# Editing an antibody Fv against a Morganellaceae helix-turn-helix protein

The Fv covered a mostly helical surface on its target, a helix-turn-helix domain-containing protein from Morganellaceae. Small alanine side chains and accessible backbone lay at the centre, surrounded by a largely acidic rim. All structures and outcomes here were computed, and none was measured experimentally.

Target sequence: MSVTPLGRLLRNIRKSTHELLKDMASALDISVAQLSAIELGKRGMSPDVAEKLLAAYDVPVNREQLSILIDSSQQVYKEDFKDATEKQRDAFVLFARKYKELPETELNTILEKLQK

Starting Fv: VH: EVQLVESGGGLVQPGGSLRLSCAASGLILRDNFMRWVRQAPGKGLEWVSLILSEGSIYYADSVKGRFIISRHNSKNILYLQMNSLRAEDTAVYFCARVRQLLVIDVWGQGTAVTVSA VL: DIQLTQSPSFLSASVGDRVTITCRASQGIVRRLAWYQQKPGRAPKLLIYAASTLYSGVPSRFSGSGSGTVFTLTISSLQPEDFATYYCQQNYNLAGTFGQGTKLEIK

Modelled complex:
């Protein structure tokens, strides 16, 4: 299993603090097994664990960035279309079906617009 | 400048209730981690509770089930509702801001609570 | 549960002395230790965090060292305003347990 983007963040934090997996698990009040599963993308990081991370460490990303990183480190992302317009639903579905075909330059343009 | 001002302390009988307030200025409570810490007369510091910015709450075993931390975000006030008070709850109660690394960097001046018959 | 034991509990020293206070943890806490100073009738204030990092505005005569289970706070040249009680706190878990305190009197 390869380490996810979230897992790389967590390992980099531990590297900078000179801590072991067990030390971070204790700080987050979760088991070593749970922390390892989160790093490998086998388990999501819940909102309460994310807040413990932000409290216990000097995390180099803000809350919004961390939330995106958590979601993008999962193999599956589920979107609830409640309150979305028909155009919004169509745009999301088309992107979800075609994003792997987009060249890097197009993806960078889209990310820049959405992150403004 | 960040300031924390506690109020609501006083004398109360065992079994009674009291609500402490912590008025914050220079910070927004919704965006910060906060603690209550107490100090019995002539004794050391003892943690009471922790509230994280998204609202997760933790208590010391000695007060769990009796004390309730809460906040009023629009008034920027942190509360500690203390119920079923005991003599051993007699202390000065400090409101405190917790930064990253779980370190307390801002303390209020405290409010005194005395529980006696 | 993480217990912190400070030594000595009480210390008397003269202005200009070098003073060392020790905090011992019941388990390894890596470098997750903070030191606080509390003067009589006042709230504590932060001196040192992460074992050795000096908090902003704290005089350079204060220093911290240690990792694992044994930590020290050192005042290199004691000043009259350093009369206080000093507390260590573990930041290893959410409980944030404190040591029992070391009362420093200056003669």
């Amino acid at each position: 299993m390869s380490v996810t983007p979230l897992g790389r963040l967590l390992r980099n934090i531990r590297k900078s603090t000179h801590e072991l997996l067990k030390d971070m698990a204790s700080a987050l009040d979760i088991s070593v097994a749970q922390l390892s599963a989160i790093e490998l993308g086998k388990r999501g990081m819940s909102p309460d664990v994310a807040e413990k991370l932000l409290a216990a460490y000097d995390v180099p990303v803000n809350r919004e960035q961390l939330s995106i990183l958590i979601d993008s480190s999962q193999q599956v992302y589920k979107e609830d279309f409640k309150d979305a317009t028909e155009k919004q639903r169509d745009a999301f579905v088309l992107f979800a079906r075609k994003y792997k075909e987009l060249p890097e330059t197009e993806l960078n343009t889209i990310l820049e617009k959405l992150q403004k | 400048e960040v300031q924390l001002v506690e109020s609501g302390g006083g004398l109360v009988q065992p079994g009674g209730s009291l609500r402490l307030s912590c008025a914050a200025s220079g910070l927004i409570l919704r965006d910060n981690f906060m603690r209550w810490v107490r100090q019995a007369p002539g004794k050391g510091l003892e943690w009471v509770s922790l509230i994280l910015s998204e609202g997760s709450i933790y208590y010391a075993d000695s007060v769990k089930g009796r004390f309730i931390i809460s906040r009023h975000n629009s008034k920027n006030i942190l509360y500690l509702q203390m119920n079923s008070l005991r003599a051993e709850d007699t202390a000065v109660y400090f409101c405190a801001r917790v930064r990253q690394l779980l370190v307390i960097d801002v303390w209020g001046q405290g409010t005194a609570v005395t529980v006696s018959a | 549960d993480i217990q912190l034991t400070q030594s000595p509990s009480f210390l008397s020293a003269s202005v200009g002395d070098r003073v060392t206070i020790t905090c011992r943890a019941s388990q390894g806490i890596v470098r997750r230790l903070a030191w606080y100073q509390q003067k009589p009738g006042r709230a504590p204030k932060l001196l040192i965090y992460a074992a050795s990092t000096l908090y902003s505005g704290v005089p350079s005569r204060f220093s911290g060292s240690g990792s694992g289970t044994v930590f020290t706070l050192t005042i290199s040249s004691l000043q009259p305003e350093d009369f206080a009680t000093y507390y260590c706190q573990q930041n290893y878990n959410l409980a944030g347990t404190f040591g029992q305190g070391t009362k420093l009197e200056i003669k």

Numbering runs sequentially along each chain and follows no antibody scheme. Binder residues are marked VH or VL.

In the starting model, CDR-H3 met target Ala55 and Ala56 at the end of a helix. CDR-H2 lay along target Glu51 and Lys52, while VL reached target Glu19, Asp23 and Ser26. This design was the first incumbent, the best so far, and each variant was built from the incumbent of the time.

## 1. VH Q100P

VH Gln100 in CDR-H3, which rested against target Asp58, became proline. The variant was predicted to bind more avidly than the incumbent and replaced it. Proline kept the same contact, so the gain may have come from its ring restricting the loop backbone near target Ala55.

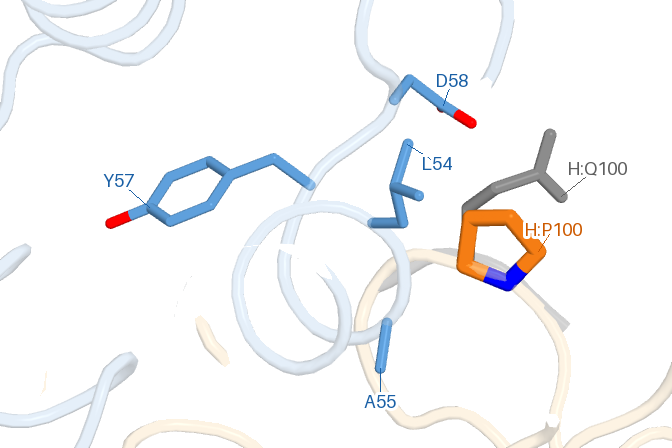
VH Q100P beside target Leu54, Ala55, Tyr57 and Asp58, with the old side chain gray, the new one orange and target residues blue. Each close-up shows one of several predicted models, with close polar atoms joined by dashes; the text counts only contacts that most of the models share.

## 2. VH P100G and L102F

VH Pro100 touched target Asp58, while VH Leu102 covered target Ala55 and Ala56 and hydrogen-bonded to Ala55, backbone to backbone. According to the prediction, the edits made the Fv worse at holding the target, and the incumbent stayed.

Glycine only grazed the surface. Phenylalanine kept leucine's contacts and reached target Ala27. VL Leu94 shifted from target Lys52 to Asp29, and VH Ser56 lost its hydrogen bond to target Asp48. A looser loop was a plausible cause, although neither edit was isolated.

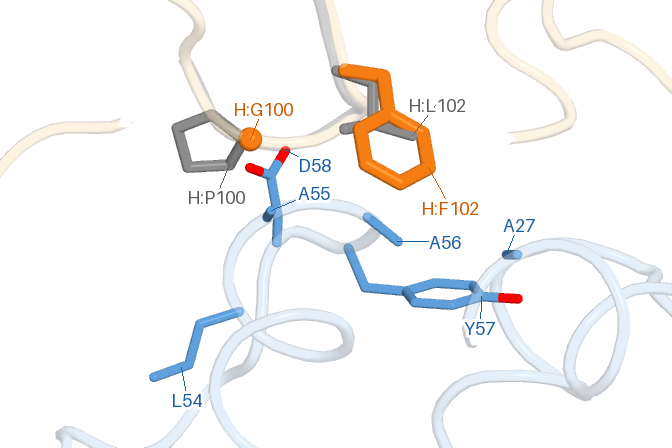
VH P100G and L102F near target Ala27, Ala55, Ala56 and Asp58.

## 3. VL Y92F

VL Tyr92 in CDR-L3 hydrogen-bonded to target Asp23 and lay against both Asp23 and Ser26. Carrying Y92F, the Fv was expected to attach far less firmly, and the edit was dropped. The ring retained only target Ser26. VH Leu52 also lost target Lys52, and VH Ser56 its bond to target Asp48. Since only a hydroxyl had been removed, its bond to the carboxylate probably helped seat the Fv.

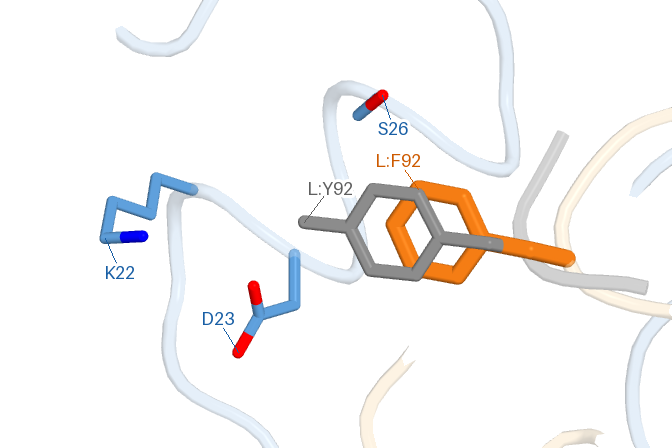
VL Y92F beside target Lys22, Asp23 and Ser26.

## 4. VH I28T and P100N, VL Y55H and A95P

Of the replaced residues, only VH Pro100 had a steady partner, target Asp58. The variant was predicted to bind far less avidly than the incumbent and was discarded. It could not be placed reliably on the target. Removing one loop proline and introducing another may have altered both CDR3 shapes, but no edit could be singled out.

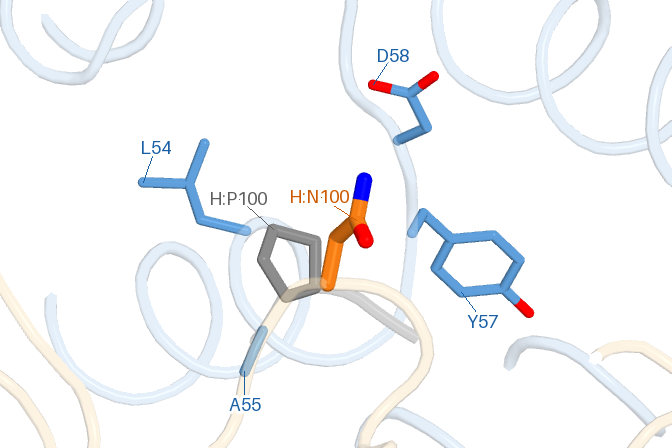
VH P100N near target Leu54, Ala55, Tyr57 and Asp58.

## 5. VH R99S

VH Arg99 in CDR-H3 only brushed target Ala55. In the prediction, R99S made the Fv much worse at holding the target, so arginine stayed. Serine brushed the same residue, leaving the loss unexplained by contacts. Arginine may have supported the loop or complemented the acidic surface from a distance.

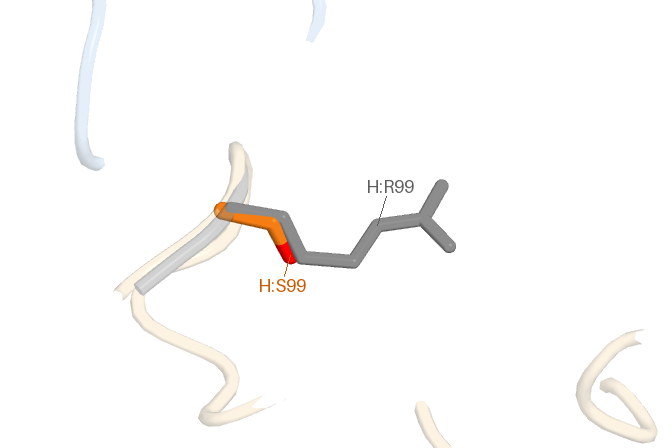
VH R99S, with no target residue close enough to be drawn.

## 6. VH E54D, P100G and L102F, VL V30G

VH Glu54 sat against the like-charged target Glu51, VH Pro100 against target Asp58, and VH Leu102 over target Ala55 and Ala56. VL Val30 touched target Glu19 and Asp23. With these edits, the Fv was expected to attach far less firmly, and none was kept. No dependable binding orientation emerged. The glycines may have both loosened the loops and removed useful packing.

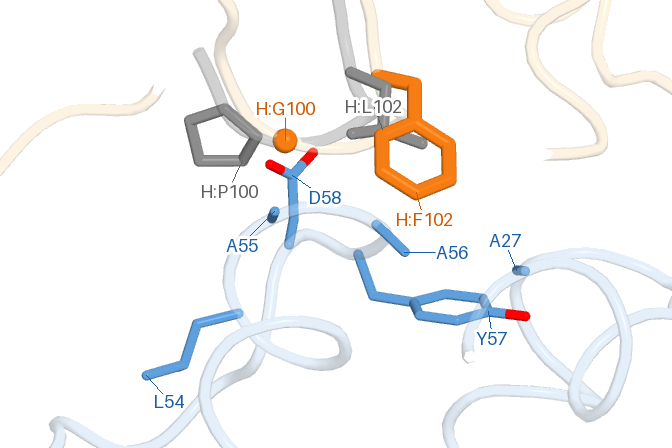
VH P100G and L102F with target Ala27, Ala55, Ala56 and Asp58.

## 7. VL N93S

VL Asn93 in CDR-L3 made glancing contact with target Ser26. The N93S variant was predicted to bind about as avidly as the incumbent, which remained. Serine had no steady partner, suggesting that the amide had contributed little.

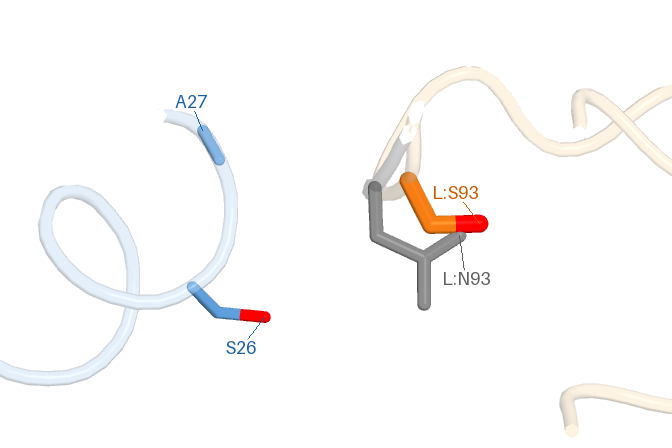
VL N93S near target Ser26 and Ala27.

## 8. VL Y92K

Lysine replaced VL Tyr92, the hydrogen-bond partner of target Asp23 and neighbour of target Ser26. According to the prediction, this left the Fv far worse at holding the target, and tyrosine stayed. The complex had no reliable arrangement. Although lysine can pair with aspartate, its flexible chain apparently could not substitute for a hydroxyl positioned by a rigid ring.

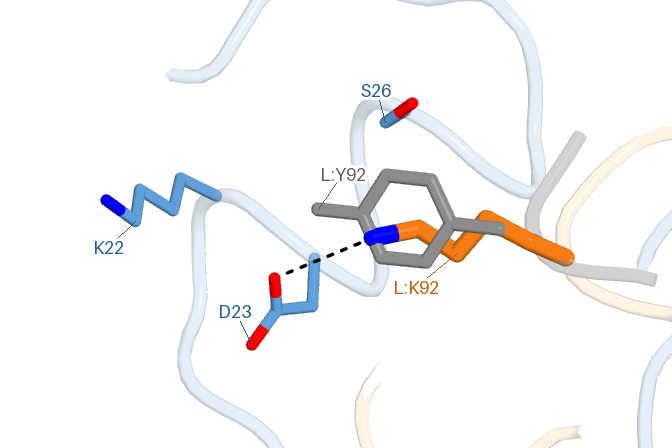
VL Y92K beside target Lys22, Asp23 and Ser26.

## 9. VH L102F, VL L94I

VH Leu102 covered target Ala55 and Ala56, and VL Leu94 leaned on target Lys52. Carrying both edits, the Fv was expected to attach with roughly equal firmness, so the incumbent stood.

Phenylalanine preserved the packing and the backbone bond to target Ala55. Isoleucine scarcely reached target Lys52, and VH Ser56 lost its bond to target Asp48. The tolerance of phenylalanine here pointed toward P100G as the liability in variant 2.

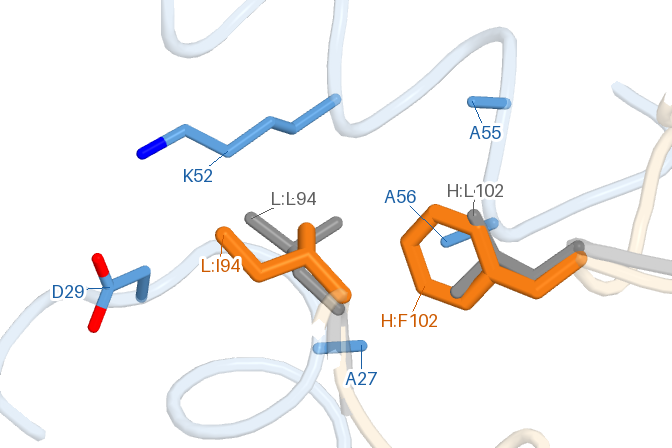
VH L102F and VL L94I near target Ala27, Lys52, Ala55 and Ala56.

## 10. VH L52F, L101D and L102M, VL R32Y

VH Leu52 contacted target Glu51 and Lys52, while VH Leu101 and Leu102 bonded to the backbone of target Ala55. VL Arg32 formed a salt bridge with target Glu19 and also engaged target Ala56 and Tyr57. The variant was predicted to bind far less avidly than the incumbent and was set aside. Its placement was uncertain. Losing a positive charge and adding a negative one probably suited the acidic rim poorly, though the other edits may also have mattered.

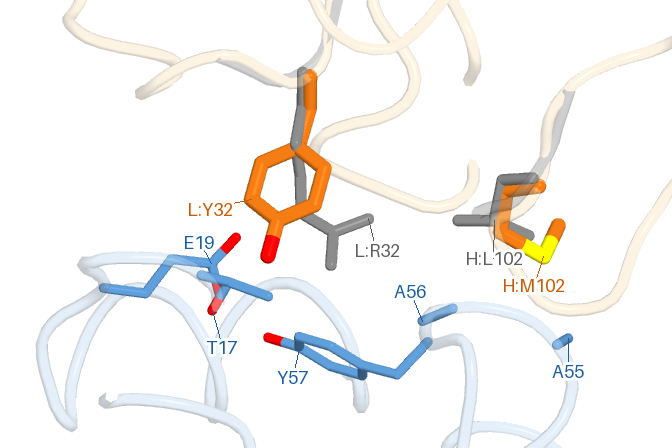
VL R32Y and VH L102M laid onto the earlier design's pose, near target Glu19, Ala55, Ala56 and Tyr57.

## 11. VH P100G, VL V30G

Glycines replaced VH Pro100, beside target Asp58, and VL Val30, beside target Glu19 and Asp23. The computed hold on the target became much worse, and neither edit was retained. No trustworthy pose was found. The loss exceeded that of variant 2, which shared P100G, hinting that valine supplied useful packing or shaped CDR-L1.

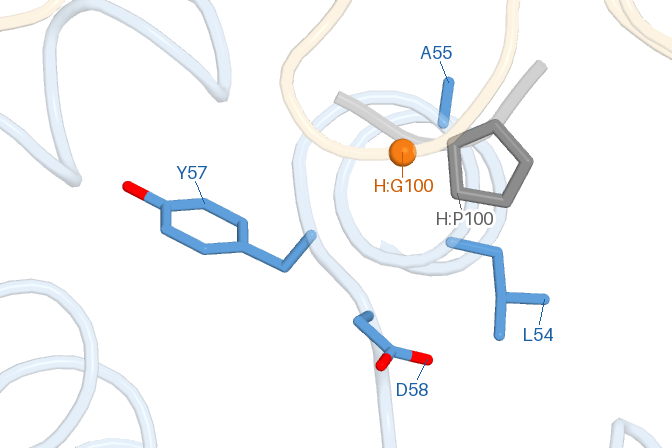
VH P100G beside target Leu54, Ala55, Tyr57 and Asp58.

## 12. VH S53T, E54D and L101K, VL Y92L

VH Ser53 hydrogen-bonded to target Glu51 and Arg63, and VH Glu54 adjoined that same glutamate. VH Leu101 engaged target Ala55 and Tyr57, and VL Tyr92 engaged target Asp23 and Ser26. The edited Fv was expected to attach far less firmly and was dropped. Its new contacts could not be assigned reliably. Judging from the single edits at VL position 92, losing tyrosine could have been enough.

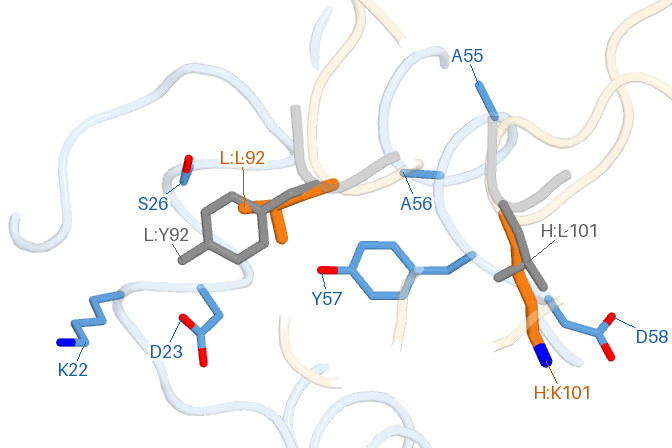
VH L101K and VL Y92L near target Asp23, Ser26, Ala55 and Tyr57.

## 13. VH G55S and L101G

VH Gly55 in CDR-H2 had no steady partner. VH Leu101 bonded through its backbone to target Ala55 and rested on target Tyr57. The variant was predicted to bind more avidly and became the incumbent.

Glycine kept the backbone bond but gave up target Tyr57, while the new serine grazed target Asp48. VH Leu52 gained contact with target Ala55. VH Ser53 settled against target Glu51 and lost its bond to target Arg63, and VH Glu54 no longer crowded target Glu51. Relief of that repulsion may have helped, but the edits' contributions could not be separated.

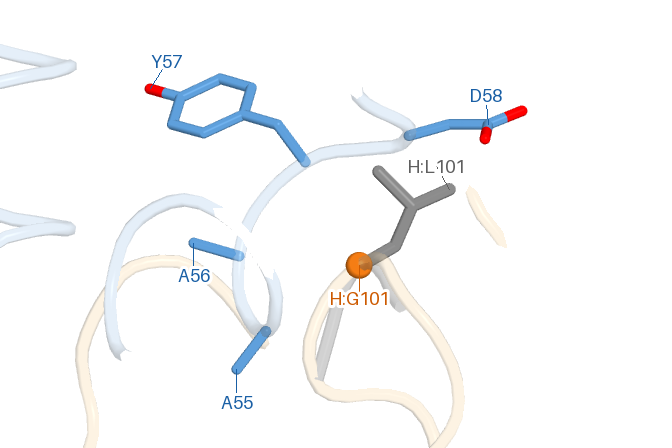
VH L101G beside target Ala55, Ala56, Tyr57 and Asp58.

## 14. VH F33I and L52F

VH Phe33 in CDR-H1 covered target Leu54 and Ala55, and VH Leu52 touched target Glu51, Lys52 and Ala55. According to the prediction, the pair made the Fv far worse at holding the target, and it was discarded.

Isoleucine lost target Leu54, whereas the new phenylalanine kept leucine's partners. Hydrogen bonds appeared elsewhere to target Ser26, Lys52 and Tyr57, but contacts with target Asp48, Glu51 and Asp58 were lost. Redistributing aromatic bulk probably disturbed the central fit more than the new bonds could offset.

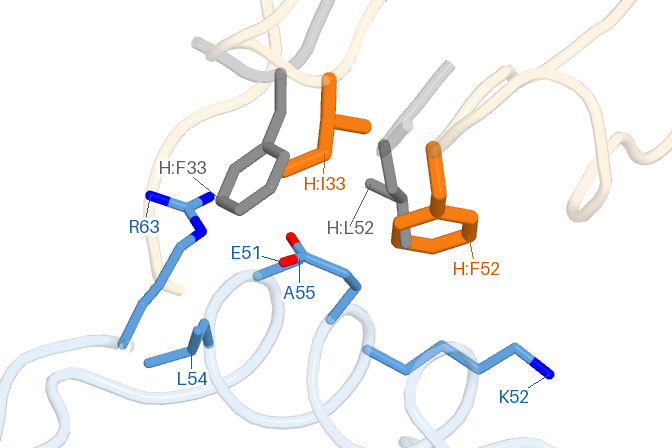
VH F33I and L52F near target Glu51, Lys52, Leu54 and Ala55.

## 15. VL R32M

VL Arg32 in CDR-L1 paired with target Glu19, hydrogen-bonded to the backbone of target Ala56 and lay against target Tyr57. Carrying R32M, the Fv was expected to attach far less firmly, so arginine remained. Methionine merely touched target Glu19. A long neutral side chain apparently could not replace the guanidinium group's charge and hydrogen-bond donors.

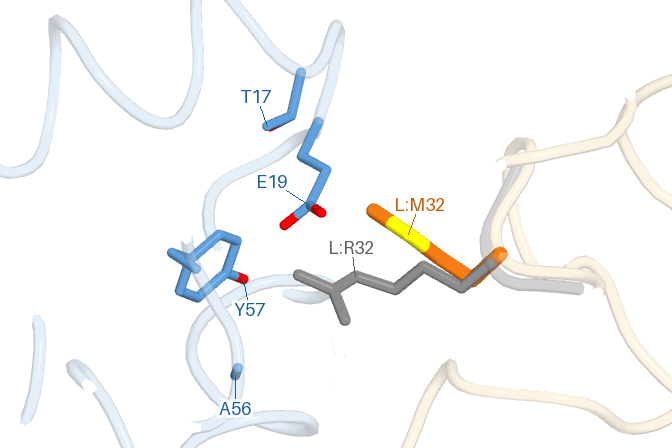
VL R32M beside target Thr17, Glu19, Ala56 and Tyr57.

## 16. VL V30Q and Y92W

VL Val30 now touched target Glu19, while VL Tyr92 still engaged target Asp23 and Ser26. The variant was predicted to bind far less avidly than the incumbent and was not kept. The model gave no dependable interface. Tryptophan is bulkier and lacks tyrosine's hydroxyl, which could explain the loss, although V30Q may have contributed.

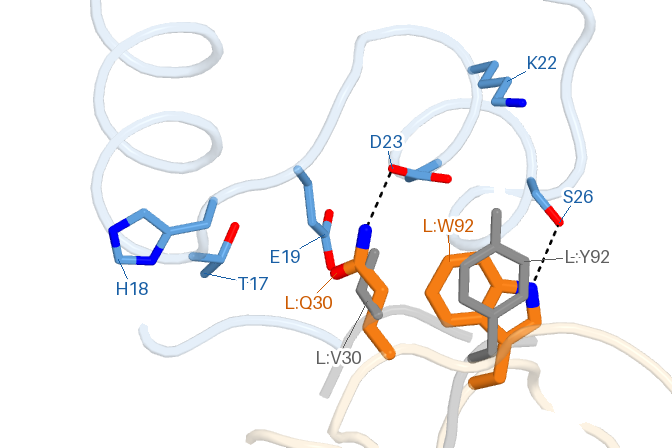
VL V30Q and Y92W near target Glu19, Lys22, Asp23 and Ser26.

## 17. VH S55E, VL G96S

VH Ser55 skimmed target Asp48, and VL Gly96 in CDR-L3 had no steady partner. In the prediction, the edits left the Fv about as good at holding the target, and the incumbent stayed. Contacts at both positions were unchanged. The glutamate presumably had room to keep its charge away from the aspartate.

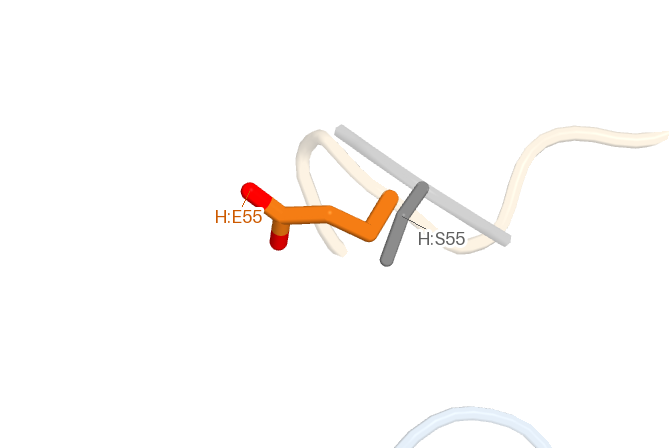
VH S55E, with no target residue near enough to be drawn.

## 18. VH Y58H, L102F and V103I, VL L94I

VH Tyr58 in CDR-H2 hydrogen-bonded to target Asp48 and, like VL Leu94, touched target Lys52. VH Leu102 covered target Ala55 and Ala56, while VH Val103 had no steady contact. With these edits, the Fv was expected to attach more firmly, and it became the incumbent.

Histidine preserved tyrosine's contacts, phenylalanine added target Ala27, and VL Ile94 stayed on target Lys52. VH Ile103 still lacked a steady partner, while VH Ser56 gained packing against target Asp48 and Glu51. Because L102F with L94I had been neutral in variant 9, the gain probably depended on Y58H, V103I or the background inherited from variant 13.

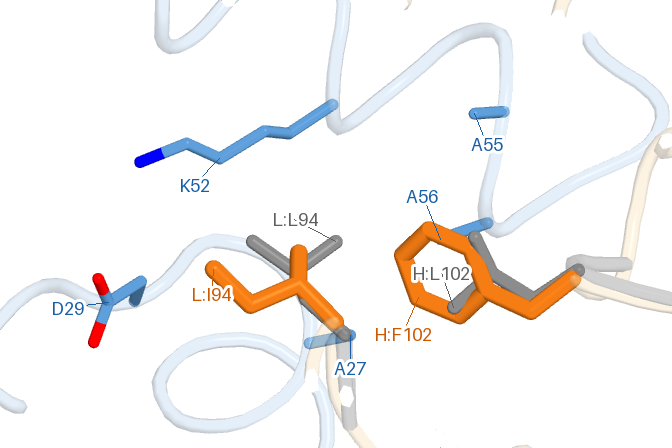
VH L102F and VL L94I with target Ala27, Lys52, Ala55 and Ala56.

## The final design

Variant 18 was the overall best, carrying VH G55S, Y58H, Q100P, L101G, L102F and V103I with VL L94I. It was predicted to bind far better than the starting Fv, and its interface was modelled with confidence.

Final Fv: VH: EVQLVESGGGLVQPGGSLRLSCAASGLILRDNFMRWVRQAPGKGLEWVSLILSESSIHYADSVKGRFIISRHNSKNILYLQMNSLRAEDTAVYFCARVRPGFIIDVWGQGTAVTVSA VL: DIQLTQSPSFLSASVGDRVTITCRASQGIVRRLAWYQQKPGRAPKLLIYAASTLYSGVPSRFSGSGSGTVFTLTISSLQPEDFATYYCQQNYNIAGTFGQGTKLEIK

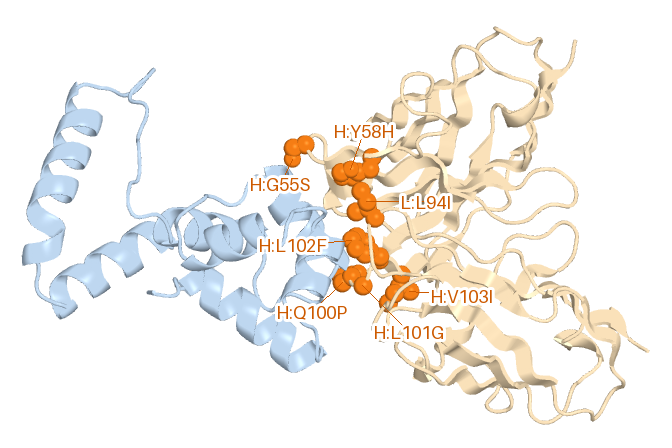
The whole final complex, with the target pale blue, the binder pale orange and side chains that differ from the start as orange spheres.

## What this target wanted from a binder

At the centre, the predictions favored CDR-H3 backbone hydrogen bonds to target Ala55 and Ala56. The preferred loop had proline at VH 100, needed no side chain at VH 101, and placed a large hydrophobic residue at VH 102. VH Phe33 and Leu52 supplied neighbouring nonpolar packing, and VH Arg99 mattered despite little direct contact.

At the acidic rim, they favored precisely placed donors, most clearly VL Arg32 for target Glu19 and VL Tyr92 for target Asp23. VH Ser56 and His58 hydrogen-bonded to target Asp48, while aliphatic residues at VL 30 and 94 rested on target Glu19 and Lys52, respectively.

The predictions disfavored replacing either arginine or removing even the hydroxyl of VL Tyr92. On the weaker evidence of combined edits, they also disfavored glycine at VH 100 or VL 30 and shifting aromatic bulk from VH 33 to VH 52. The peripheral positions VH 55 and VL 93 appeared more tolerant.